Design review of an antibody Fv against a DUF596 domain-containing protein

The starting design was an antibody Fv that sat with loops from both its heavy chain (HC) and light chain (LC) against a DUF596 domain-containing protein from Betaproteobacteria. All structures and effects on binding were computed, not measured.

Target sequence: MISEERYKFIVTHARGMALDVIWLYLEDDSCSYSDRQNKFLWILKRMLDARIISLAKNGSILDKPADAIINDFKKSFPEQDENVNNGMWFFLDSCPTGIGWNMPDGSIDWA

Starting design: VH: QITLKESGPTLVKPTQTLTLTCTFSGFSLSRSRLGVSWIRQPPGKALEWLASIYYLDRKFYNPSLKSRLTVTKDTSKNQVVLTMTNMDPVDTATYYCARGYRVSLNYWGQGTLVTVSS VL: DIQMTQSPSSLSTSVGDRVTITCRASQDVYTFFAWYQQKPGKAPKLLIYDAKKLQSGVASRFSGSGSGTDFTFTISSLQPEDVATYFCQQLMGNQQTFGQGTKLEIK

Predicted starting complex, target first:
């Protein structure tokens, strides 16, 4: 769990960017690979519930509950931290989703 | 249309510092997450990675050249700059900047030949 | 440092032949691996990324396979326009290493 202030900082500075940026910000907030995964997923779920973001795969917005998306994501993480490759994994097909940022006019700014 | 263009001197004397600029069009560096890489190729030889710069100012250098290299990014100008100190004739090469959408380099500049000689 | 051993260094074969080029990494690079084509006087062109994914606009006769340490690039039926030098690349660990290259020619 990260503080409310740290959450707001990460969301503000990652806005418009891909998922790897959120992962990179969590390096100093996390004591293990498992802890970093949990914090990443917590942030992702919170943004999804607040409708700050949309998640998509292969050009299609995912049409399922946030908890189901987060659970799929948790299962998809590489077994070893090295295979996240400092965030490069988020761009591989084995990563379940990409990120878009919901805009006030109803459009999505896809990262 | 995404394009990259290398600019800088084509002739450099030994011991001088080389400064090369990569300018991007059709894409914003402020939204880049994979980063920009500098690669060189001596005439008739293999490609050699020099440096990369990523989001959050994360910089990575070829360990054999690290003491001679500096890479910087100016997002307001949409530019990445490579500086290489103490140039030597063996550093004569075509220098490329490149960028990728994924874990690859799918956009390359045309390259600029830098000759190091007296 | 991760070393890349690419073989063969040169290859001469006939139009229509199957071409196979291999690269071996000194350490596990998972699928952080790519293949490039370079024609004389030109920048490299990405053909294959993520070890086996075909880049948009690249002909389907090109393919890649492998993961970990052993990677293979294949041209199913060589065409005259495929005369070039081919390079492999690994991108593991915030470093990049290119293979030495394979010069492909037609007999």
């Amino acid at each position: 769990m990260i503080s409310e202030e740290r959450y707001k900082f990460i969301v503000t500075h990652a806005r418009g960017m891909a998922l790897d940026v959120i992962w990179l910000y969590l390096e100093d907030d996390s004591c293990s690979y498992s802890d970093r995964q949990n914090k990443f997923l917590w942030i992702l779920k919170r943004m999804l519930d607040a409708r700050i973001i949309s998640l998509a795969k292969n050009g299609s917005i995912l049409d399922k509950p946030a908890d189901a998306i987060i659970n799929d994501f948790k299962k998809s993480f590489p077994e070893q931290d090295e295979n996240v490759n400092n965030g490069m994994w988020f761009f591989l097909d084995s990563c379940p989703t990409g990120i878009g940022w919901n805009m006030p006019d109803g459009s999505i700014d896809w990262a | 249309q995404i394009t990259l263009k290398e600019s800088g001197p084509t002739l450099v004397k030994p011991t001088q510092t080389l400064t090369l600029t990569c300018t991007f069009s059709g894409f914003s560096l402020s939204r880049s997450r994979l980063g920009v890489s500098w690669i060189r190729q001596p005439p008739g030889k293999a490609l050699e990675w020099l440096a990369s710069i990523y989001y959050l100012d994360r910089k990575f250098y070829n360990p054999s050249l690290k003491s001679r290299l500096t890479v910087t990014k100016d997002t307001s100008k949409n530019q990445v700059v490579l500086t290489m100190t103490n140039m030597d004739p063996v550093d004569t090469a075509t220098y490329y900047c490149a960028r990728g959408y994924r874990v690859s380099l799918n956009y390359w500049g045309q390259g600029t030949l830098v000759t190091v000689s007296s | 440092d991760i070393q890349m051993t690419q073989s063969p260094s040169s290859l001469s074969t006939s139009v229509g032949d199957r071409v196979t080029i291999t690269c071996r990494a000194s350490q596990d690079v998972y699928t952080f691996f790519a293949w490039y084509q370079q024609k004389p006087g030109k920048a490299p062109k990405l053909l294959i990324y993520d070890a086996k994914k075909l880049q948009s606009g690249v002909a389907s006769r090109f393919s890649g396979s492998g993961s970990g340490t052993d990677f293979t690039f294949t041209i199913s039926s060589l065409q005259p326009e495929d005369v070039a030098t081919y390079f492999c690349q690994q991108l593991m660990g915030n470093q990049q290493t290119f293979g030495q290259g394979t010069k492909l020619e037609i007999k």

Residues are numbered sequentially along each chain, and those without an HC or LC label belong to the target. LC Phe32 lay against Asn83, Asn85, Met88, Trp89 and Leu92, while the backbones of LC Leu91 and LC Gly93 hydrogen-bonded to Asn85. LC Lys53 formed a salt bridge with Asp93. HC Val103 met Met88 and Leu92, and the second HC binding loop covered Met17, Val21, Leu24 and Tyr25. This design was the first baseline.

The candidate changing LC phenylalanine 32 to tryptophan was dropped, with weaker predicted binding. The phenyl ring had rested in a largely hydrophobic patch around Met88, Trp89 and Leu92. The larger indole may not have fitted, but it could not be placed reliably.

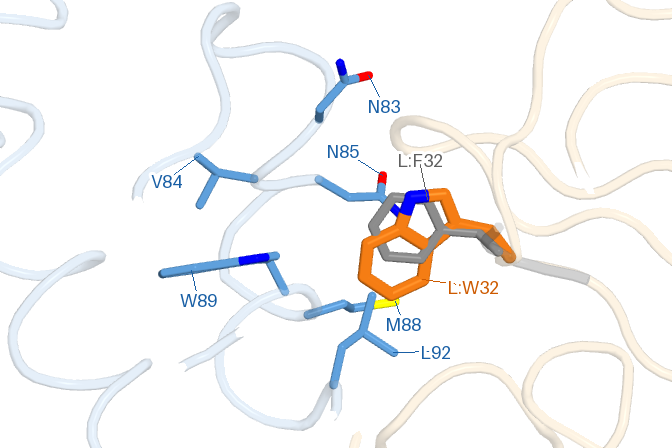
LC phenylalanine 32 to tryptophan near Asn85, Met88, Trp89 and Leu92, with the old side chain gray, the new one orange and target residues blue. Here and below, any dashes link polar atoms that lie close in one sampled model; the description keeps to bonds found in a majority of the models.

Changing LC aspartate 50 to isoleucine was predicted to loosen the baseline's grip greatly. Aspartate had touched Leu92, which might seem a natural partner for a hydrophobic residue. The candidate's pose was uncertain, so contacts could not explain the loss.

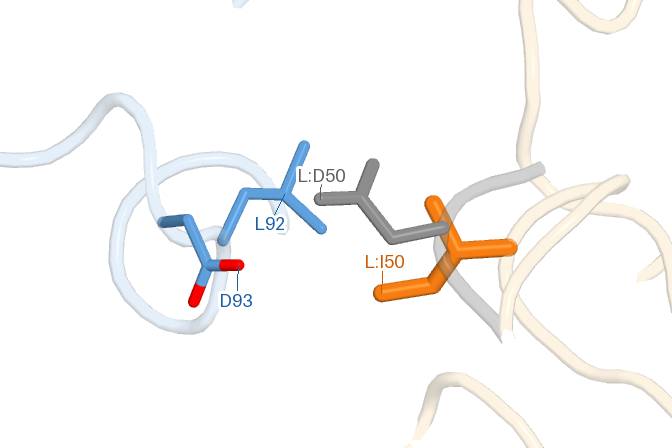
LC aspartate 50 to isoleucine, beside Leu92 and Asp93.

With LC aspartate 50 changed to glycine, the modelled binder held far less tightly. The side chain that had met Leu92 was gone, and no dependable pose emerged. Since both branched bulk and removal fared badly, the position probably needed something of aspartate's shape or polarity.

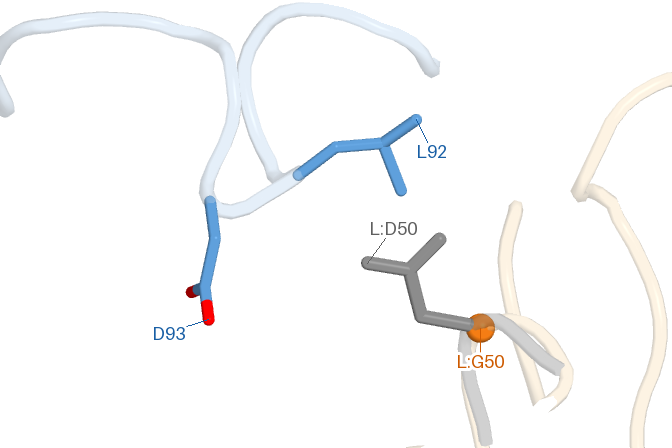
LC aspartate 50 to glycine, laid onto the baseline pose near Leu92 and Asp93.

Predicted binding after changing LC phenylalanine 32 to histidine was severely impaired. Its contacts could not be established, but a smaller, more polar ring would plausibly cover Met88, Trp89 and Leu92 poorly. Together with the tryptophan result, this suggested that aromatic character alone was insufficient.

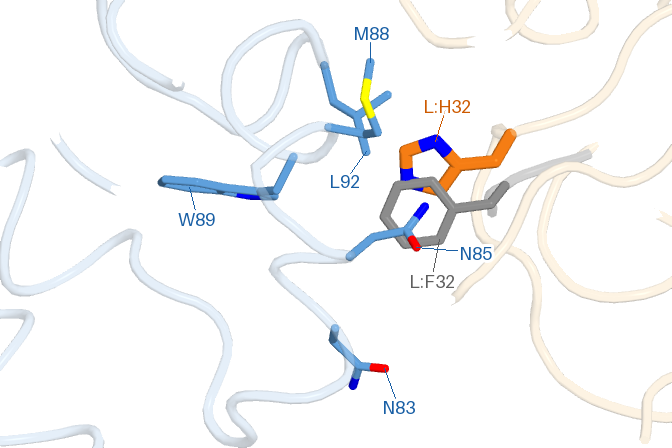
LC phenylalanine 32 to histidine, among Asn83, Asn85, Met88, Trp89 and Leu92.

Changing LC tyrosine 30 to asparagine was predicted to benefit binding, and the candidate became the baseline. Tyrosine had leaned on Asn83, whereas asparagine hydrogen-bonded to it. A compact amide may have suited this polar loop residue better, although packing was lost between LC Lys53 and Asp93 and between LC Asn94 and Asn86.

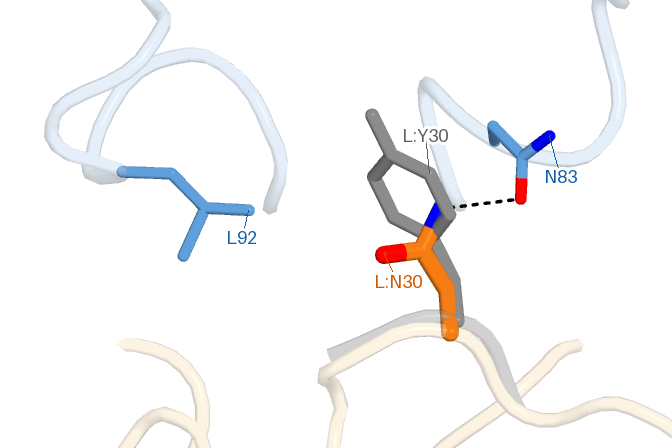
LC tyrosine 30 to asparagine, near Asn83 and Leu92.

The LC glycine 93 to leucine candidate was kept as the new baseline, with much stronger predicted binding. Leucine preserved the backbone hydrogen bond to Asn85 and added a side chain against Met88, probably helping to bury that hydrophobic residue. HC Tyr55 also gained contact with Met88 while leaving Val21, and HC Leu56 left Tyr25. HC Arg58 exchanged a salt bridge with Glu27 for a hydrogen bond to the Asn86 backbone.

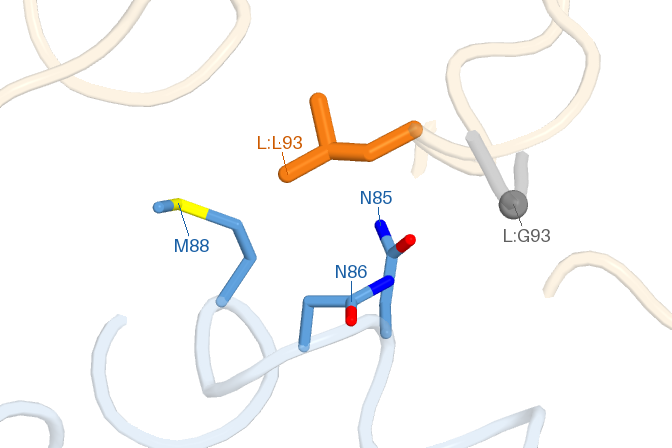
LC glycine 93 to leucine, beside Asn85, Asn86 and Met88.

Grafting HC arginine 33 to glycine, HC leucine 34 to methionine and HC tyrosine 55 to leucine onto the baseline improved its computed grip, and all three were carried forward. HC Arg33 had lain against Met17, while glycine only grazed Asp20, Met88 and Phe91. HC Leu55 gave up tyrosine's hydrogen bond to Asp20 and its packing there and on Met88, merely brushing Met17 and Val21. HC position 34 made no lasting contact in either form.

The new bonds came from HC Ser32, which settled against Ala18 and hydrogen-bonded to its backbone and to Asp20, while HC Arg58 lost its bond to the Asn86 backbone. Smaller neighbors may have let the serine approach, but no single change could be credited.

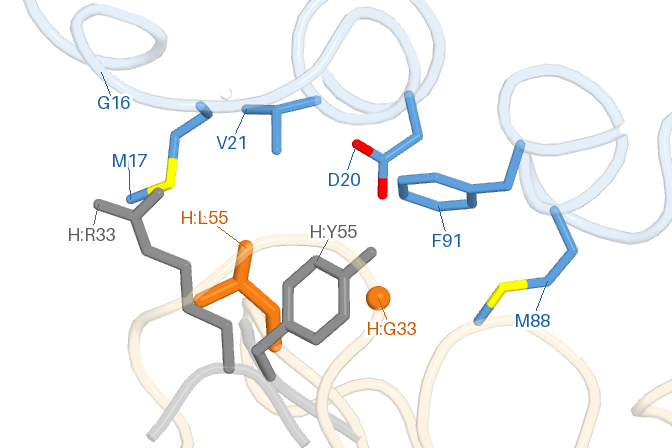
HC tyrosine 55 to leucine and HC arginine 33 to glycine, near Met17, Asp20, Val21, Met88 and Phe91.

With LC asparagine 30 to aspartate, LC leucine 91 to alanine and LC leucine 93 to glycine, the binder was expected to hold far less tightly. LC Asn30 by then only skimmed Trp89, Leu92 and Ser94, and aspartate only skimmed Asn83. Both backbone bonds to Asn85 survived, but Met88 lost contact with LC position 93 and HC Tyr54, and HC Phe60 left Asn86. Uncovering Met88 was a plausible cause, though the other changes may have contributed.

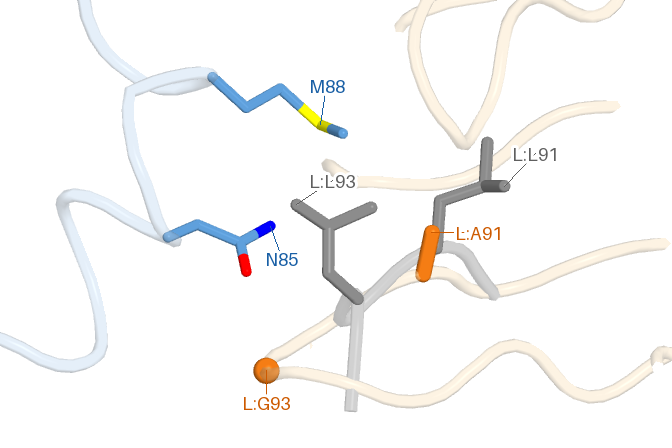
LC leucine 93 to glycine and LC leucine 91 to alanine near Asn85 and Met88, with the baseline laid onto the new pose.

Computed binding under HC leucine 55 to tyrosine, LC asparagine 30 to serine and LC methionine 92 to asparagine was impaired. Tyrosine replaced leucine's faint contacts with a hydrogen bond to Asp20 and packing against Asp20, Val21, Leu24 and Met88. LC Ser30 stayed marginal, and LC position 92 traded packing on Asn85 for a hydrogen bond to Glu82. However, HC Leu56 left Tyr25 and HC Arg58 lost the Glu27 salt bridge that it had in this baseline. The ring's added contacts may have come at its neighbors' expense.

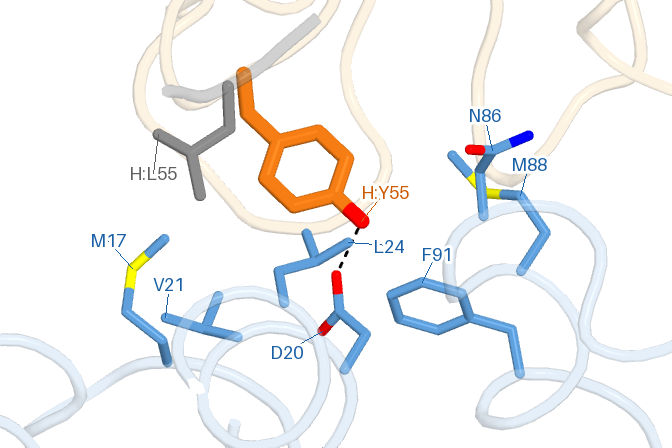
HC leucine 55 to tyrosine, among Asp20, Val21, Leu24 and Met88.

Combining HC leucine 55 to phenylalanine, HC phenylalanine 60 to isoleucine and LC aspartate 28 to asparagine was predicted to harm binding. HC Phe55 sat more firmly on Met17 and Val21, and the LC Asn28 backbone bonded to Asn83, but HC Ile60 scarcely reached Asn86, where the ring had packed. HC Ser32 also lost its Asp20 bond and its packing on Ala18 and Phe91. These losses may have outweighed the gains.

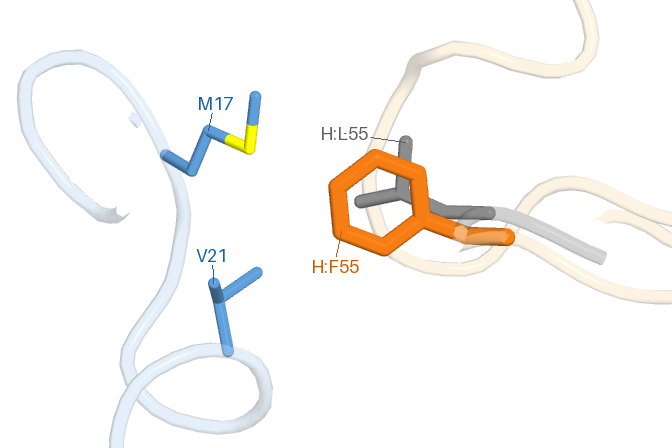
HC leucine 55 to phenylalanine, beside Met17 and Val21.

The LC leucine 93 to glycine candidate was dropped, with far weaker predicted binding. The backbone bond to Asn85 remained while the packing on Met88 vanished, and new contacts from LC Met92 to Glu82 and Asn83 did not compensate. This isolated reversal pointed to the leucine side chain itself as a major contributor.

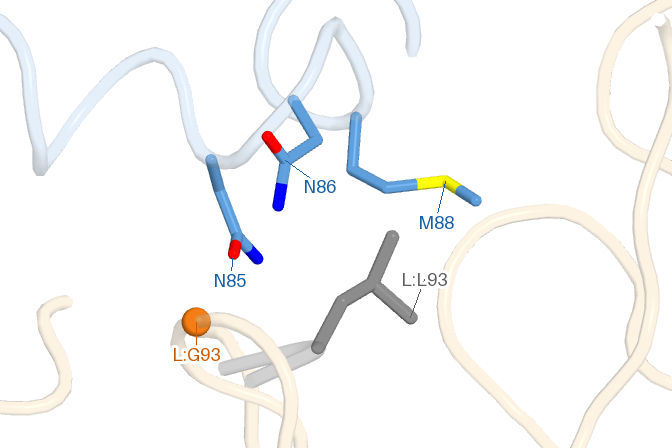
LC leucine 93 to glycine, near Asn85, Asn86 and Met88.

Adding HC arginine 31 to threonine, HC leucine 55 to tyrosine and LC methionine 92 to asparagine loosened the baseline's modelled grip. Threonine lost arginine's glancing contact with Met17, and LC Asn92 only grazed Glu82 and Asn85, the residue methionine had packed against. Tyrosine again bonded to Asp20 and reached Val21, Leu24 and Met88, but HC Ser32 lost packing on Ala18 and Phe91, and HC Leu56 left Leu24. Bulk at HC position 55 may again have unsettled nearby contacts.

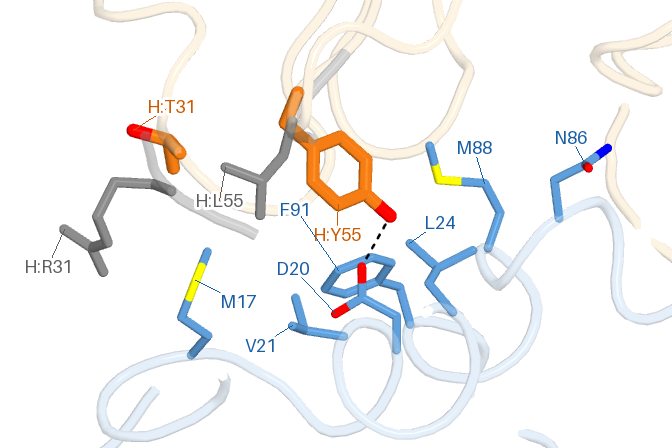
HC leucine 55 to tyrosine and HC arginine 31 to threonine, near Met17, Asp20, Val21, Leu24 and Met88.

With HC leucine 55 to tyrosine, HC serine 104 to alanine and LC phenylalanine 33 to leucine, the binder was predicted to hold less tightly. Tyrosine made the same contacts as before, while HC Leu56 lost Tyr25, HC Arg58 lost its Glu27 salt bridge, and LC Asp50 came close to the likewise negative Asp93. The other two changed positions had no persistent target contact before or after, but could have influenced loop shape, so tyrosine was not necessarily responsible.

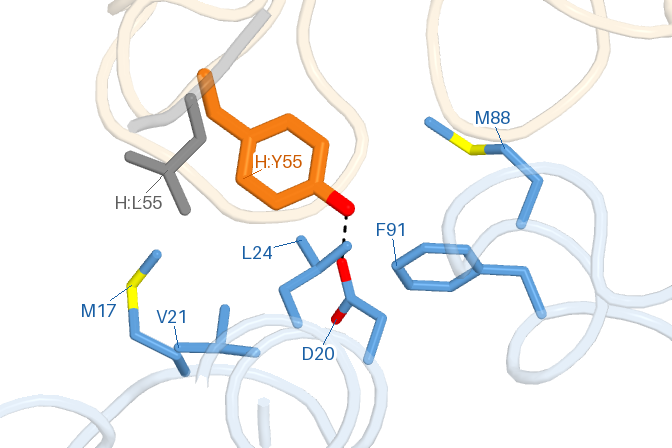
HC leucine 55 to tyrosine, with Asp20, Val21, Leu24, Met88 and Phe91.

Expected binding after changing LC leucine 93 to asparagine was impaired. The backbone still bonded to Asn85, but the Met88 contact disappeared, as did packing of HC Phe60 on Asn86 and HC Ser32 on Phe91. Asparagine is close to leucine in size, which suggested that hydrophobic character mattered here.

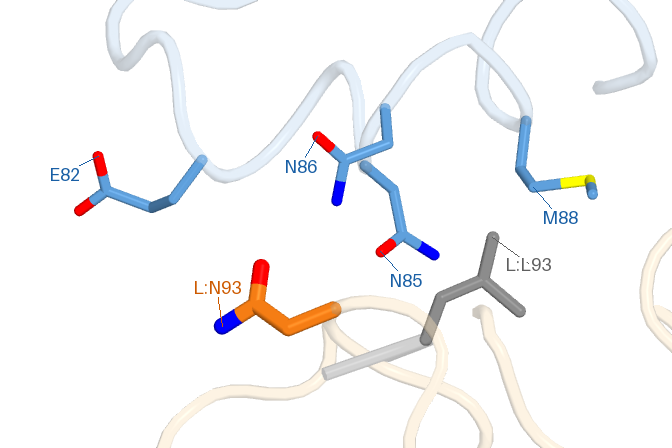
LC leucine 93 to asparagine, near Glu82, Asn85, Asn86 and Met88.

Together, HC arginine 102 to glycine, LC lysine 53 to asparagine and LC methionine 92 to histidine were predicted to be highly detrimental. Glycine retained only a trace of arginine's contact with Phe91, and neutral LC Asn53 lost the Asp93 salt bridge. Histidine exchanged packing on Asn85 for hydrogen bonds to Asn83 and the Glu82 backbone. HC Ser32 also lost its bonds to Ala18 and Asp20, although its neighbors formed others. The new polar contacts apparently could not offset these losses, whose separate costs remained unknown.

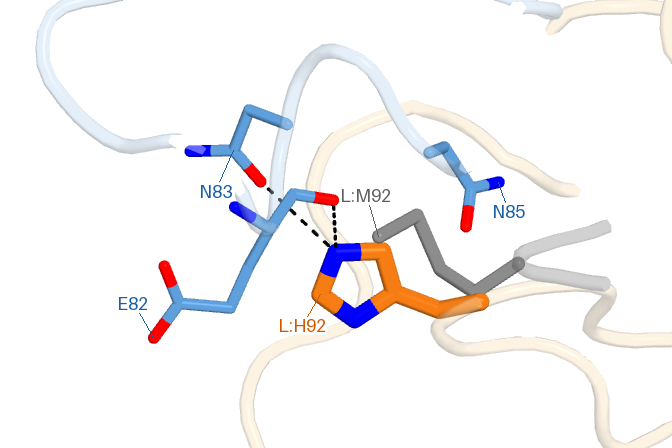
LC methionine 92 to histidine, beside Glu82, Asn83 and Asn85.

The LC aspartate 28 to tyrosine candidate brought no clear gain or loss in predicted binding, and the baseline stayed. Tyrosine rested against Asn83, which aspartate had hardly reached. Extra contact at this edge of the interface seemed to count for little.

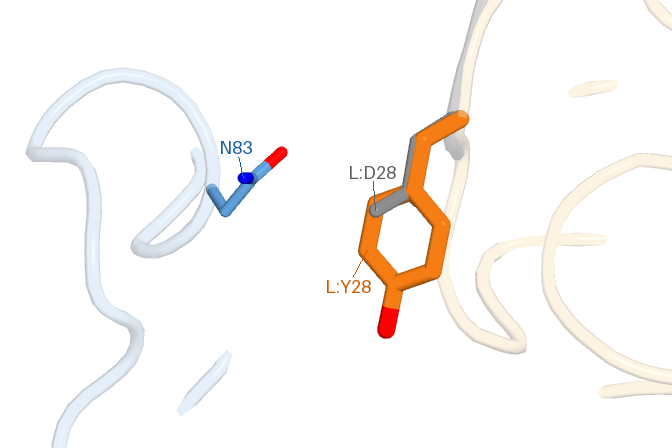
LC aspartate 28 to tyrosine, beside Asn83.

The best design overall carried LC tyrosine 30 to asparagine, LC glycine 93 to leucine, HC arginine 33 to glycine, HC leucine 34 to methionine and HC tyrosine 55 to leucine. It was predicted to bind far better than the start, with a confidently modelled interface.

Final design: VH: QITLKESGPTLVKPTQTLTLTCTFSGFSLSRSGMGVSWIRQPPGKALEWLASIYLLDRKFYNPSLKSRLTVTKDTSKNQVVLTMTNMDPVDTATYYCARGYRVSLNYWGQGTLVTVSS VL: DIQMTQSPSSLSTSVGDRVTITCRASQDVNTFFAWYQQKPGKAPKLLIYDAKKLQSGVASRFSGSGSGTDFTFTISSLQPEDVATYFCQQLMLNQQTFGQGTKLEIK

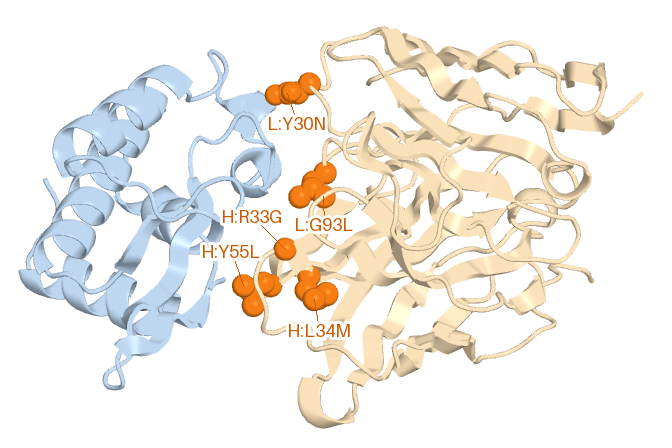
The whole final complex, with the target pale blue, the binder pale orange and side chains that differ from the start as orange spheres.

The predictions favored hydrophobic cover over Met88, Trp89 and Leu92. Phenylalanine at LC 32 spanned that patch, while leucine at LC 93 joined HC Tyr54 and HC Val103 around Met88. Polar contacts surrounded this center: backbone bonds from LC 91 and LC 93 to Asn85, bonds from HC Ser32 to Ala18 and Asp20, and salt bridges from LC Lys53 to Asp93 and HC Arg58 to Glu27. Aspartate was preferred at LC 50, and asparagine over tyrosine at LC 30. Glycine, methionine and leucine at HC 33, 34 and 55 were supported only as a set.

The predictions disfavored tryptophan or histidine at LC 32, isoleucine or glycine at LC 50, and glycine or asparagine at LC 93. With less certainty, because they were tried only in combinations, they also argued against restoring an aromatic ring at HC 55 or replacing LC Lys53, LC Met92 or HC Arg102.